Side-chain replacements in a nanobody against a bacterial enzyme

The target is cytokinin riboside 5'-monophosphate phosphoribohydrolase.

Target sequence: MDQQYLIDEMKVQESWRIFRIMAEFVEGFEVLSRIPPAVSIFGSTRTRRSDEDYQKAEQTARKLAREGYAIVTGGGPGIMEAANKGAMEEGGVSVGINIDLPEEQKPNQYIGTYLAFRYFFVRKMMFVKYAVAFVIFPGGFGTLDEFFEPIQLIQTHKIKPFPVILVGKDYWKGLREWIEGVLLAQGKISPPDISLFHIVEEPDEVVRLIKESSGKTSHP

Starting nanobody, numbered sequentially along the chain: QVQLQESGGGLVQAGGSLRLSCAASERLSSDYAVGWFRQAPGREREFLAQIQFDNDNTYYAESVKDRTTISRDNAKNTVYLEMNNLNADDTGIYFCAANGLFVSGGKPAKRYWGQGTQVTVSS

This is the structural model for those sequences.
């Protein structure tokens, strides 16, 4: 028998942990409701400082922080570190929403406002609830998870629309082709759904899209 | 609104130390952070250090962290930057800036910059 997953190990105490979950929601709401309008930035944890994606993420976050946006990441290495670095070294608001487990990655050194969650679904909700935009750099399955969550919520009218921006035209070309050539072509999504996200290449394009969106909508 | 005034600049010998002060015109709440930046001629402004008022956590640029200390004195509404082992590359205009970590009304954060103080490191 393979190693048992953490969720299975918690079966006996699952009902009682509701109070712990509520405490995490309260802490998240108390901190994140007070930060400036937030841009959530995601990407690979494996991206090195010498990589072009790292430099673009850092520059994007720096420019957004210069405009007064808070920069929110999962607080880990790679793209998350680059984004937090750009925000911190611009003197802006740099937020890390980390996972609070003993064997998880340590927070990167560029986080000014720190939160840590044991419960993944609480953490995921925080990325979306306070965001005015999502910016997605190349990454793996965790990055795709963070991309599709706001897409689905916007598509089904569960949240107000905001820009969801993929950075890296060559990297995301296959995803766009699959969405259009399979999902749309087979009628699993509708033609307007293609407009739920943007694919851009340069940091200035990201900043422009976010500022244009902010000028058109006020936060409820 | 909040006005920031740097002092303590001037001519410093290579290998020496500096201590800069950033005085605020009014008491800044725990909602703020204050940072130090510098700008050498022809270069972009460079982050040096920041102190957050809600928890007194400090953050340093990697290039200077071994020889730099940021601190504050609440009674005097003043934030200090101390740097040791100065060299010619440390010459420039040093700025402090206050940034709101928390804001109301969902608007982008606003920053307040000081006027800057010149630091010149001589051989």
């Amino acid at each position: 028998m393979d190693q048992q997953y953490l969720i299975d190990e918690m079966k006996v105490q699952e009902s009682w942990r509701i109070f712990r979950i509520m405490a995490e929601f309260v802490e998240g709401f108390e901190v994140l409701s007070r930060i400036p309008p937030a841009v959530s930035i995601f990407g690979s944890t494996r991206t090195r400082r010498s990589d072009e994606d790292y430099q673009k993420a850092e520059q994007t976050a720096r420019k957004l922080a210069r405009e007064g946006y808070a920069i929110v990441t999962g607080g880990g290495p790679g793209i998350m570190e680059a984004a937090n670095k750009g925000a911190m070294e611009e003197g802006g608001v740099s937020v890390g929403i980390n996972i609070d487990l003993p064997e998880e990655q340590k927070p990167n050194q560029y986080i000014g406002t720190y939160l840590a969650f044991r419960y993944f679904f609480v953490r995921k909700m925080m990325f979306v609830k306070y965001a005015v935009a999502f910016v997605i750099f190349p990454g793996g399955f965790g990055t795709l998870d963070e991309f599709f969550e706001p897409i689905q919520l916007i598509q089904t009218h569960k949240i107000k629309p905001f820009p969801v921006i993929l950075v890296g035209k060559d990297y995301w070309k296959g995803l766009r082709e699959w969405i259009e050539g399979v999902l749309l072509a087979q009628g699993k999504i509708s033609p307007p759904d293609i407009s739920l996200f943007h694919i851009v290449e340069e940091p200035d394009e990201v900043v422009r899209l976010i500022k244009e969106s902010s000028g058109k909508t006020s936060h409820p | 609104q909040v006005q920031l005034q740097e002092s303590g600049g001037g001519l410093v010998q290579a290998g020496g130390s500096l201590r800069l002060s950033c005085a605020a015109s009014e008491r800044l709440s725990s909602d703020y952070a204050v940072g130090w930046f510098r700008q050498a001629p022809g270069r972009e402004r460079e982050f040096l250090a920041q102190i957050q008022f809600d928890n007194d956590n400090t953050y340093y640029a990697e290039s200077v962290k071994d020889r730099t200390t940021i601190s504050r004195d609440n009674a005097k509404n003043t934030v200090y930057l101390e740097m040791n082992n100065l060299n010619a590359d440390d010459t420039g205009i040093y700025f402090c800036a206050a940034n709101g970590l928390f804001v109301s009304g969902g608007k982008p954060a606003k920053r307040y910059w000081g006027q800057g103080t010149q630091v010149t490191v001589s051989s």

Every structure and change in binding described here is predicted, not measured.

Problem 1. Binder Asp56, in CDR2, makes no lasting contact with the target. How should p.Asp56Gly rank against the starting design?

Solution. Far below it in predicted binding, with no reliable placement on the target. The contacts do not explain this; glycine may loosen the loop.

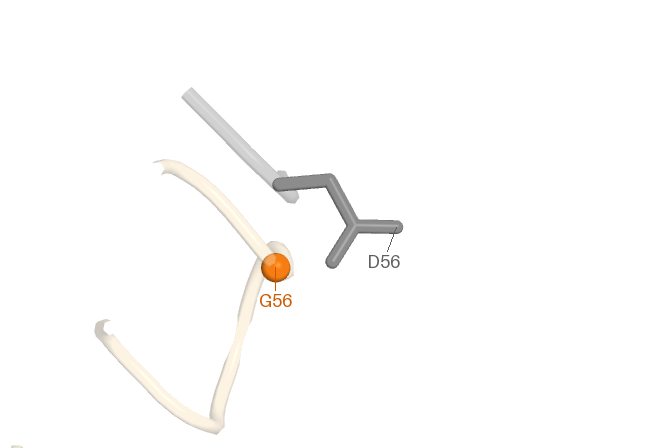
The p.Asp56Gly site, with no target residue near enough to draw; close-ups show old side chains gray, new ones orange and target residues blue. These views use one predicted model apiece and draw its polar contacts as dashes; only those that persist from model to model count as bonds in the text.

Problem 2. Binder Ala109, in CDR3, rests against target Pro36 and Gly68, sharing a backbone hydrogen bond with the latter. Following p.Ala109Tyr, how does binding compare?

Solution. It is predicted to be much worse, and no convincing complex forms. A bulky ring probably cannot fit where the backbones meet.

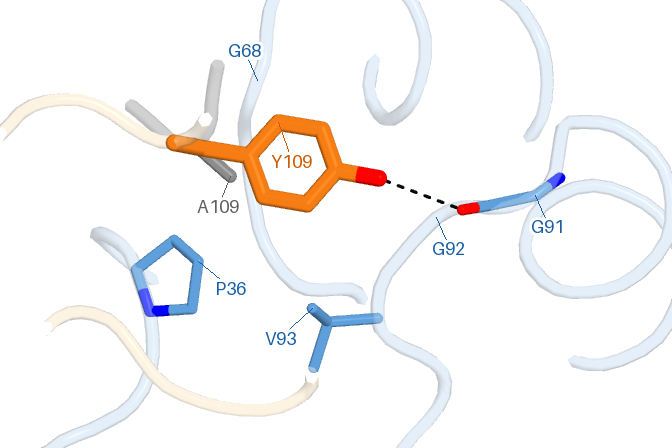
The p.Ala109Tyr site with target Pro36, Gly68 and Val93.

Problem 3. Binder Phe102, in CDR3, lies against target Arg34 and Ile35. Is p.Phe102Glu a downgrade?

Solution. Yes, a large predicted downgrade, leaving the binder's position uncertain. Although glutamate could pair with arginine, this patch seems to prefer a broad nonpolar surface.

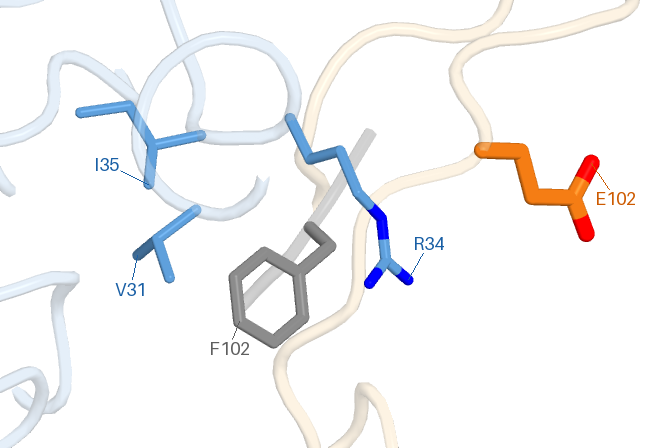
The p.Phe102Glu variant overlaid on the earlier pose, with target Val31, Arg34 and Ile35.

Problem 4. Binder Gln52, in CDR2, sits against target Gly112. Is p.Gln52Asn deleterious to binding?

Solution. Yes, severely so in the prediction, which finds no dependable docking. Asparagine keeps the amide but is one carbon shorter, suggesting that reach matters.

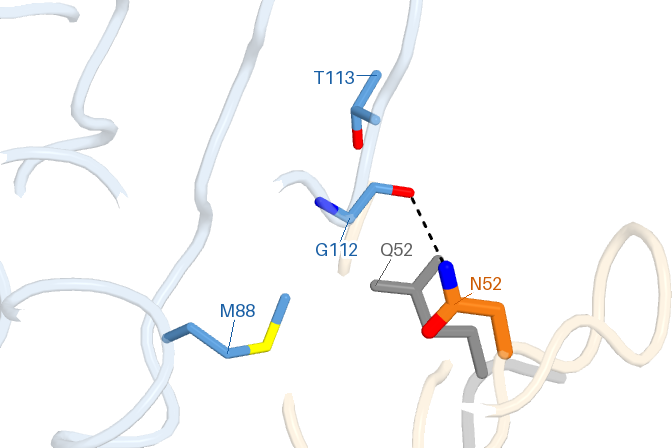
The p.Gln52Asn site with target Met88, Gly112 and Thr113.

Problem 5. Binder Gly106, in CDR3, grazes target Pro37. What happens to binding with p.Gly106Ile?

Solution. It is expected to go down. Isoleucine still only grazes Pro37, while binder Phe102 loses target Ile35. The branched side chain may distort the loop without adding useful packing.

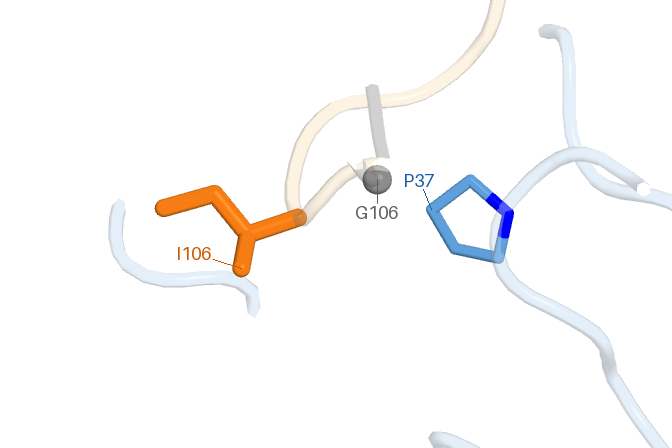
The p.Gly106Ile site with target Pro37.

Problem 6. Binder Leu101, in CDR3, brushes target Arg34, Ile35, Pro36 and Val93. Where should p.Leu101Gly rank?

Solution. Far below the starting design in computed binding, with no trustworthy bound arrangement. Such light contacts hardly explain the loss; leucine may support the loop's shape.

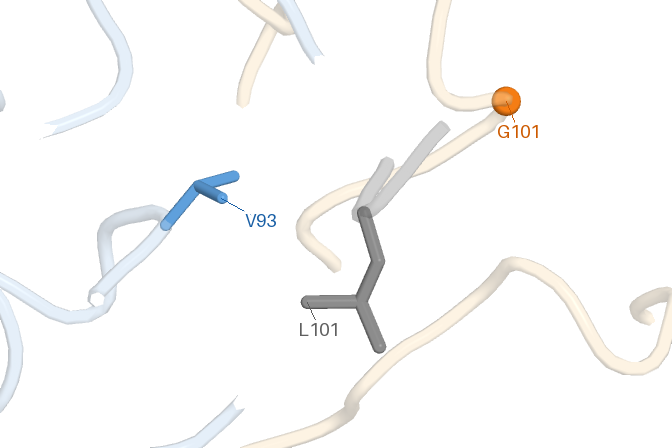
The p.Leu101Gly variant overlaid on the earlier pose, with target Val93.

Problem 7. The replacement p.Phe102Leu puts an aliphatic group where the binder's ring meets target Arg34 and Ile35. How does this variant compare?

Solution. It is predicted to bind worse. Leucine keeps Arg34 but loses Ile35, so hydrophobicity alone apparently cannot substitute for a flat ring.

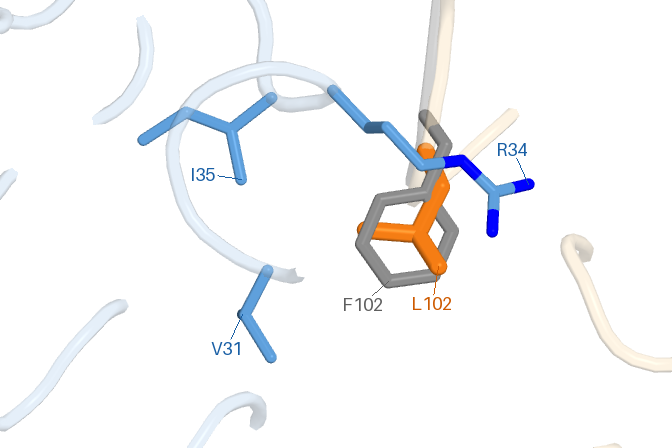
The p.Phe102Leu site with target Val31, Arg34 and Ile35.

Problem 8. At the same binder position, beside target Arg34 and Ile35, should p.Phe102Ile be considered a downgrade from the starting design?

Solution. Yes, a steep one in predicted binding, and no credible pose emerges. Isoleucine branches nearer the backbone than leucine and may mimic the ring even less well.

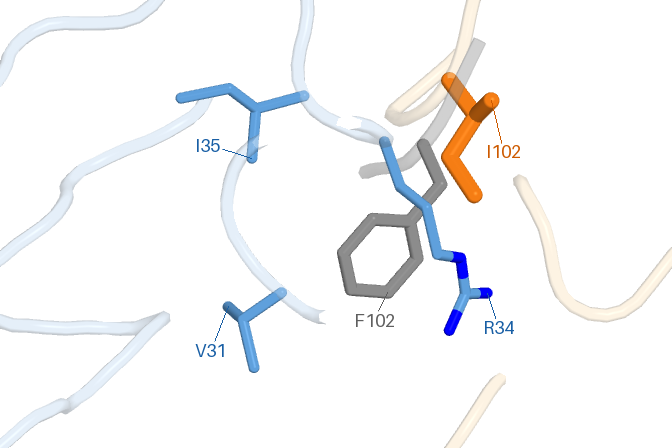
The p.Phe102Ile site with target Val31, Arg34 and Ile35.

Problem 9. Binder Gly100, in CDR3, lightly contacts target Pro36 and Val93. Is p.Gly100Ile deleterious?

Solution. Yes, modelled binding suffers. Isoleucine retains only the glancing contact with Pro36, and binder Phe102 loses target Ile35. Added bulk may shift the loop.

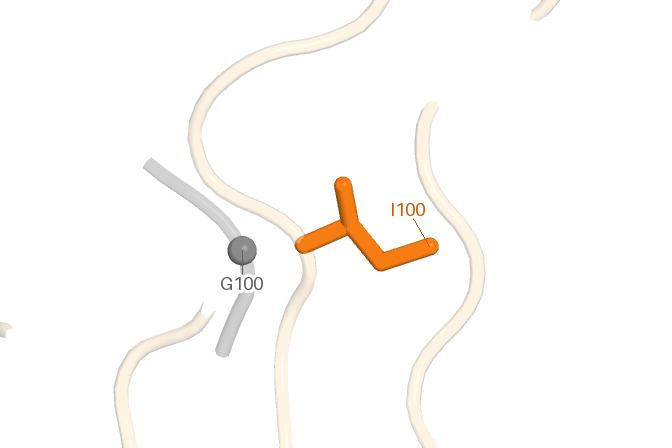
The p.Gly100Ile site, with no target residue near enough to draw.

Problem 10. Binder Val103, in CDR3, leans on target Pro36 and shares a backbone hydrogen bond with target Arg34. What happens to binding with p.Val103Thr?

Solution. It is predicted to go up, making this the best design so far, and Thr103 is carried forward. The backbone bond persists while the Pro36 packing disappears, so the contacts do not explain the gain. A similarly shaped but more polar residue may suit this spot.

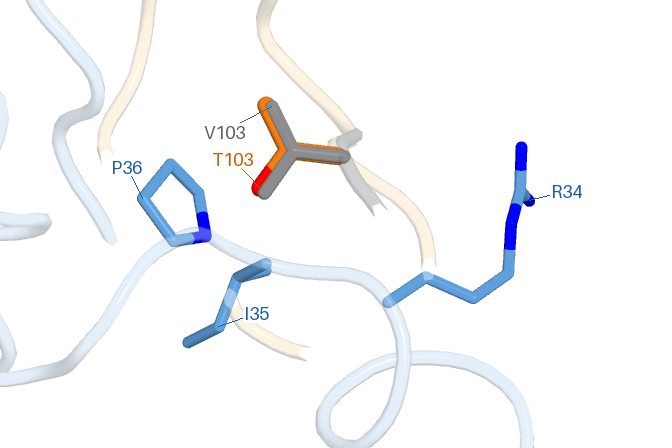
The p.Val103Thr site with target Arg34, Ile35 and Pro36.

Problem 11. Binder Arg111, in CDR3, lies along target Glu90, forming a salt bridge to its side chain and a hydrogen bond to its backbone. How should p.Arg111Thr rank against the best design so far?

Solution. Far below it in predicted binding. Threonine holds no stable target contact, presumably lacking the length and positive charge to engage this acidic helix residue.

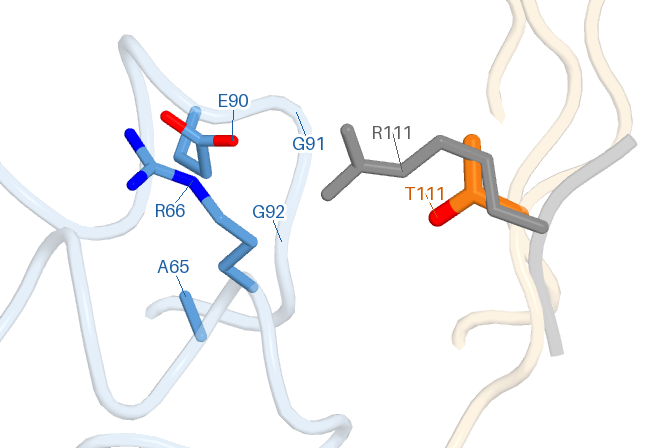
The p.Arg111Thr site with target Arg66, Glu90 and Gly91.

Problem 12. In the best design so far, binder Gln52 touches target Gly112 and hydrogen-bonds to its backbone, while binder Asn99, in CDR3, bonds to the backbone of target Gly91. Following p.Gln52Arg and p.Asn99Ile together, how does the binder compare?

Solution. It is predicted to bind better, and both replacements are kept. Arg52 retains the Gly112 bond and adds one to target Thr113, whereas Ile99 merely skims Gly91. Binder framework residue Phe47 gains packing against target Glu90 and Gly91. Binder Tyr59 trades its hydrogen bond to the target's Ile111 backbone for one to Glu89, and binder Phe102 loses target Ile35, evidently a dispensable contact here. Arginine's reach plausibly helps, but neither replacement can be credited alone.

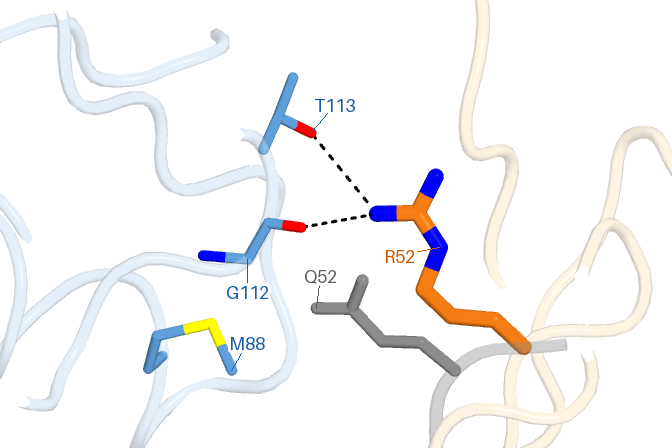
The p.Gln52Arg site with target Met88, Gly112 and Thr113.

Problem 13. Binder Phe102 now rests on target Arg34, and binder Pro108, also in CDR3, on target Gly68 and Tyr69. Is p.Phe102Tyr with p.Pro108Ala a downgrade?

Solution. No, essentially a lateral move in predicted binding, and neither is kept. Tyr102 covers target Arg34 and Ile35, while Ala108 retains only Gly68. Binder Ser104 gains a backbone hydrogen bond with Arg34, binder Tyr59 exchanges target Glu89 for Gly112, and binder Phe47 loses target Glu90. Gains and losses may cancel.

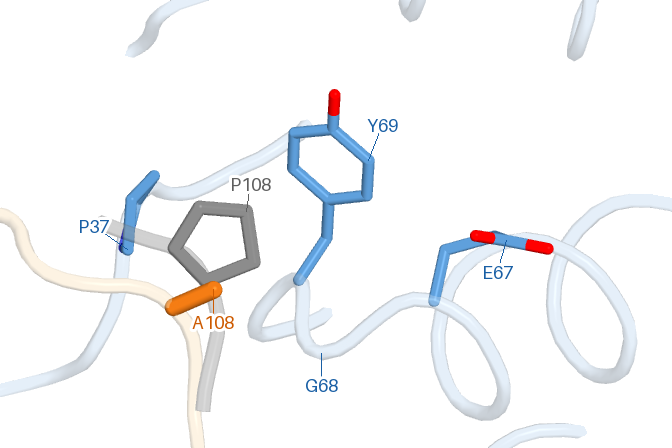
The p.Pro108Ala site with target Pro37, Gly68 and Tyr69.

Problem 14. Binder Tyr59, in CDR2, nestles against target Met88, Glu89 and Tyr110 and hydrogen-bonds to Glu89. What happens to binding with p.Tyr59Glu?

Solution. It is expected to fall, so tyrosine stays. Glutamate touches only Met88. Losing the ring and placing a negative charge near Glu89 probably both hurt.

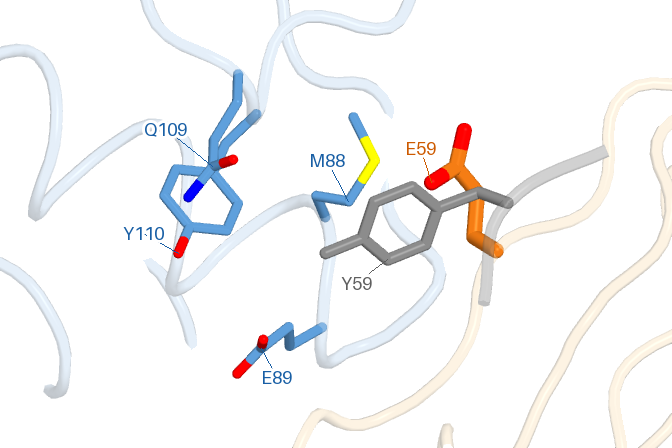
The p.Tyr59Glu site with target Met88, Glu89 and Tyr110.

The best design overall carries p.Gln52Arg, p.Asn99Ile and p.Val103Thr. Its interface is confidently modelled, and it is predicted to bind far better than the start.

Final sequence: QVQLQESGGGLVQAGGSLRLSCAASERLSSDYAVGWFRQAPGREREFLAQIRFDNDNTYYAESVKDRTTISRDNAKNTVYLEMNNLNADDTGIYFCAAIGLFTSGGKPAKRYWGQGTQVTVSS

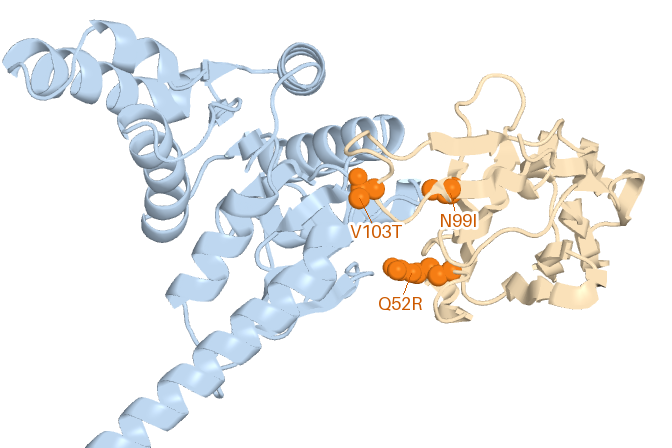
The final complex, with the target pale blue, the binder pale orange and the changed side chains as orange spheres.

The predictions favor a binder with aromatic rings at 102, against target Arg34, and at 59, against target Met88, Glu89 and Tyr110. They favor a long, positive side chain at 111 for target Glu90, and binder Arg52, tested only alongside Ile99, reaching target Gly112 and Thr113. Binder Thr103 and a small Ala109 supply backbone bonds to target Arg34 and Gly68. Framework Phe47 and Glu62, never varied, add packing and a salt bridge to target Arg49, respectively.

The predictions disfavor shortening binder residues 52 or 111, removing the rings at 59 or 102, adding bulk at 100, 106 or 109, and putting glycine at 56 or 101, where the original residues seem to matter despite little direct contact.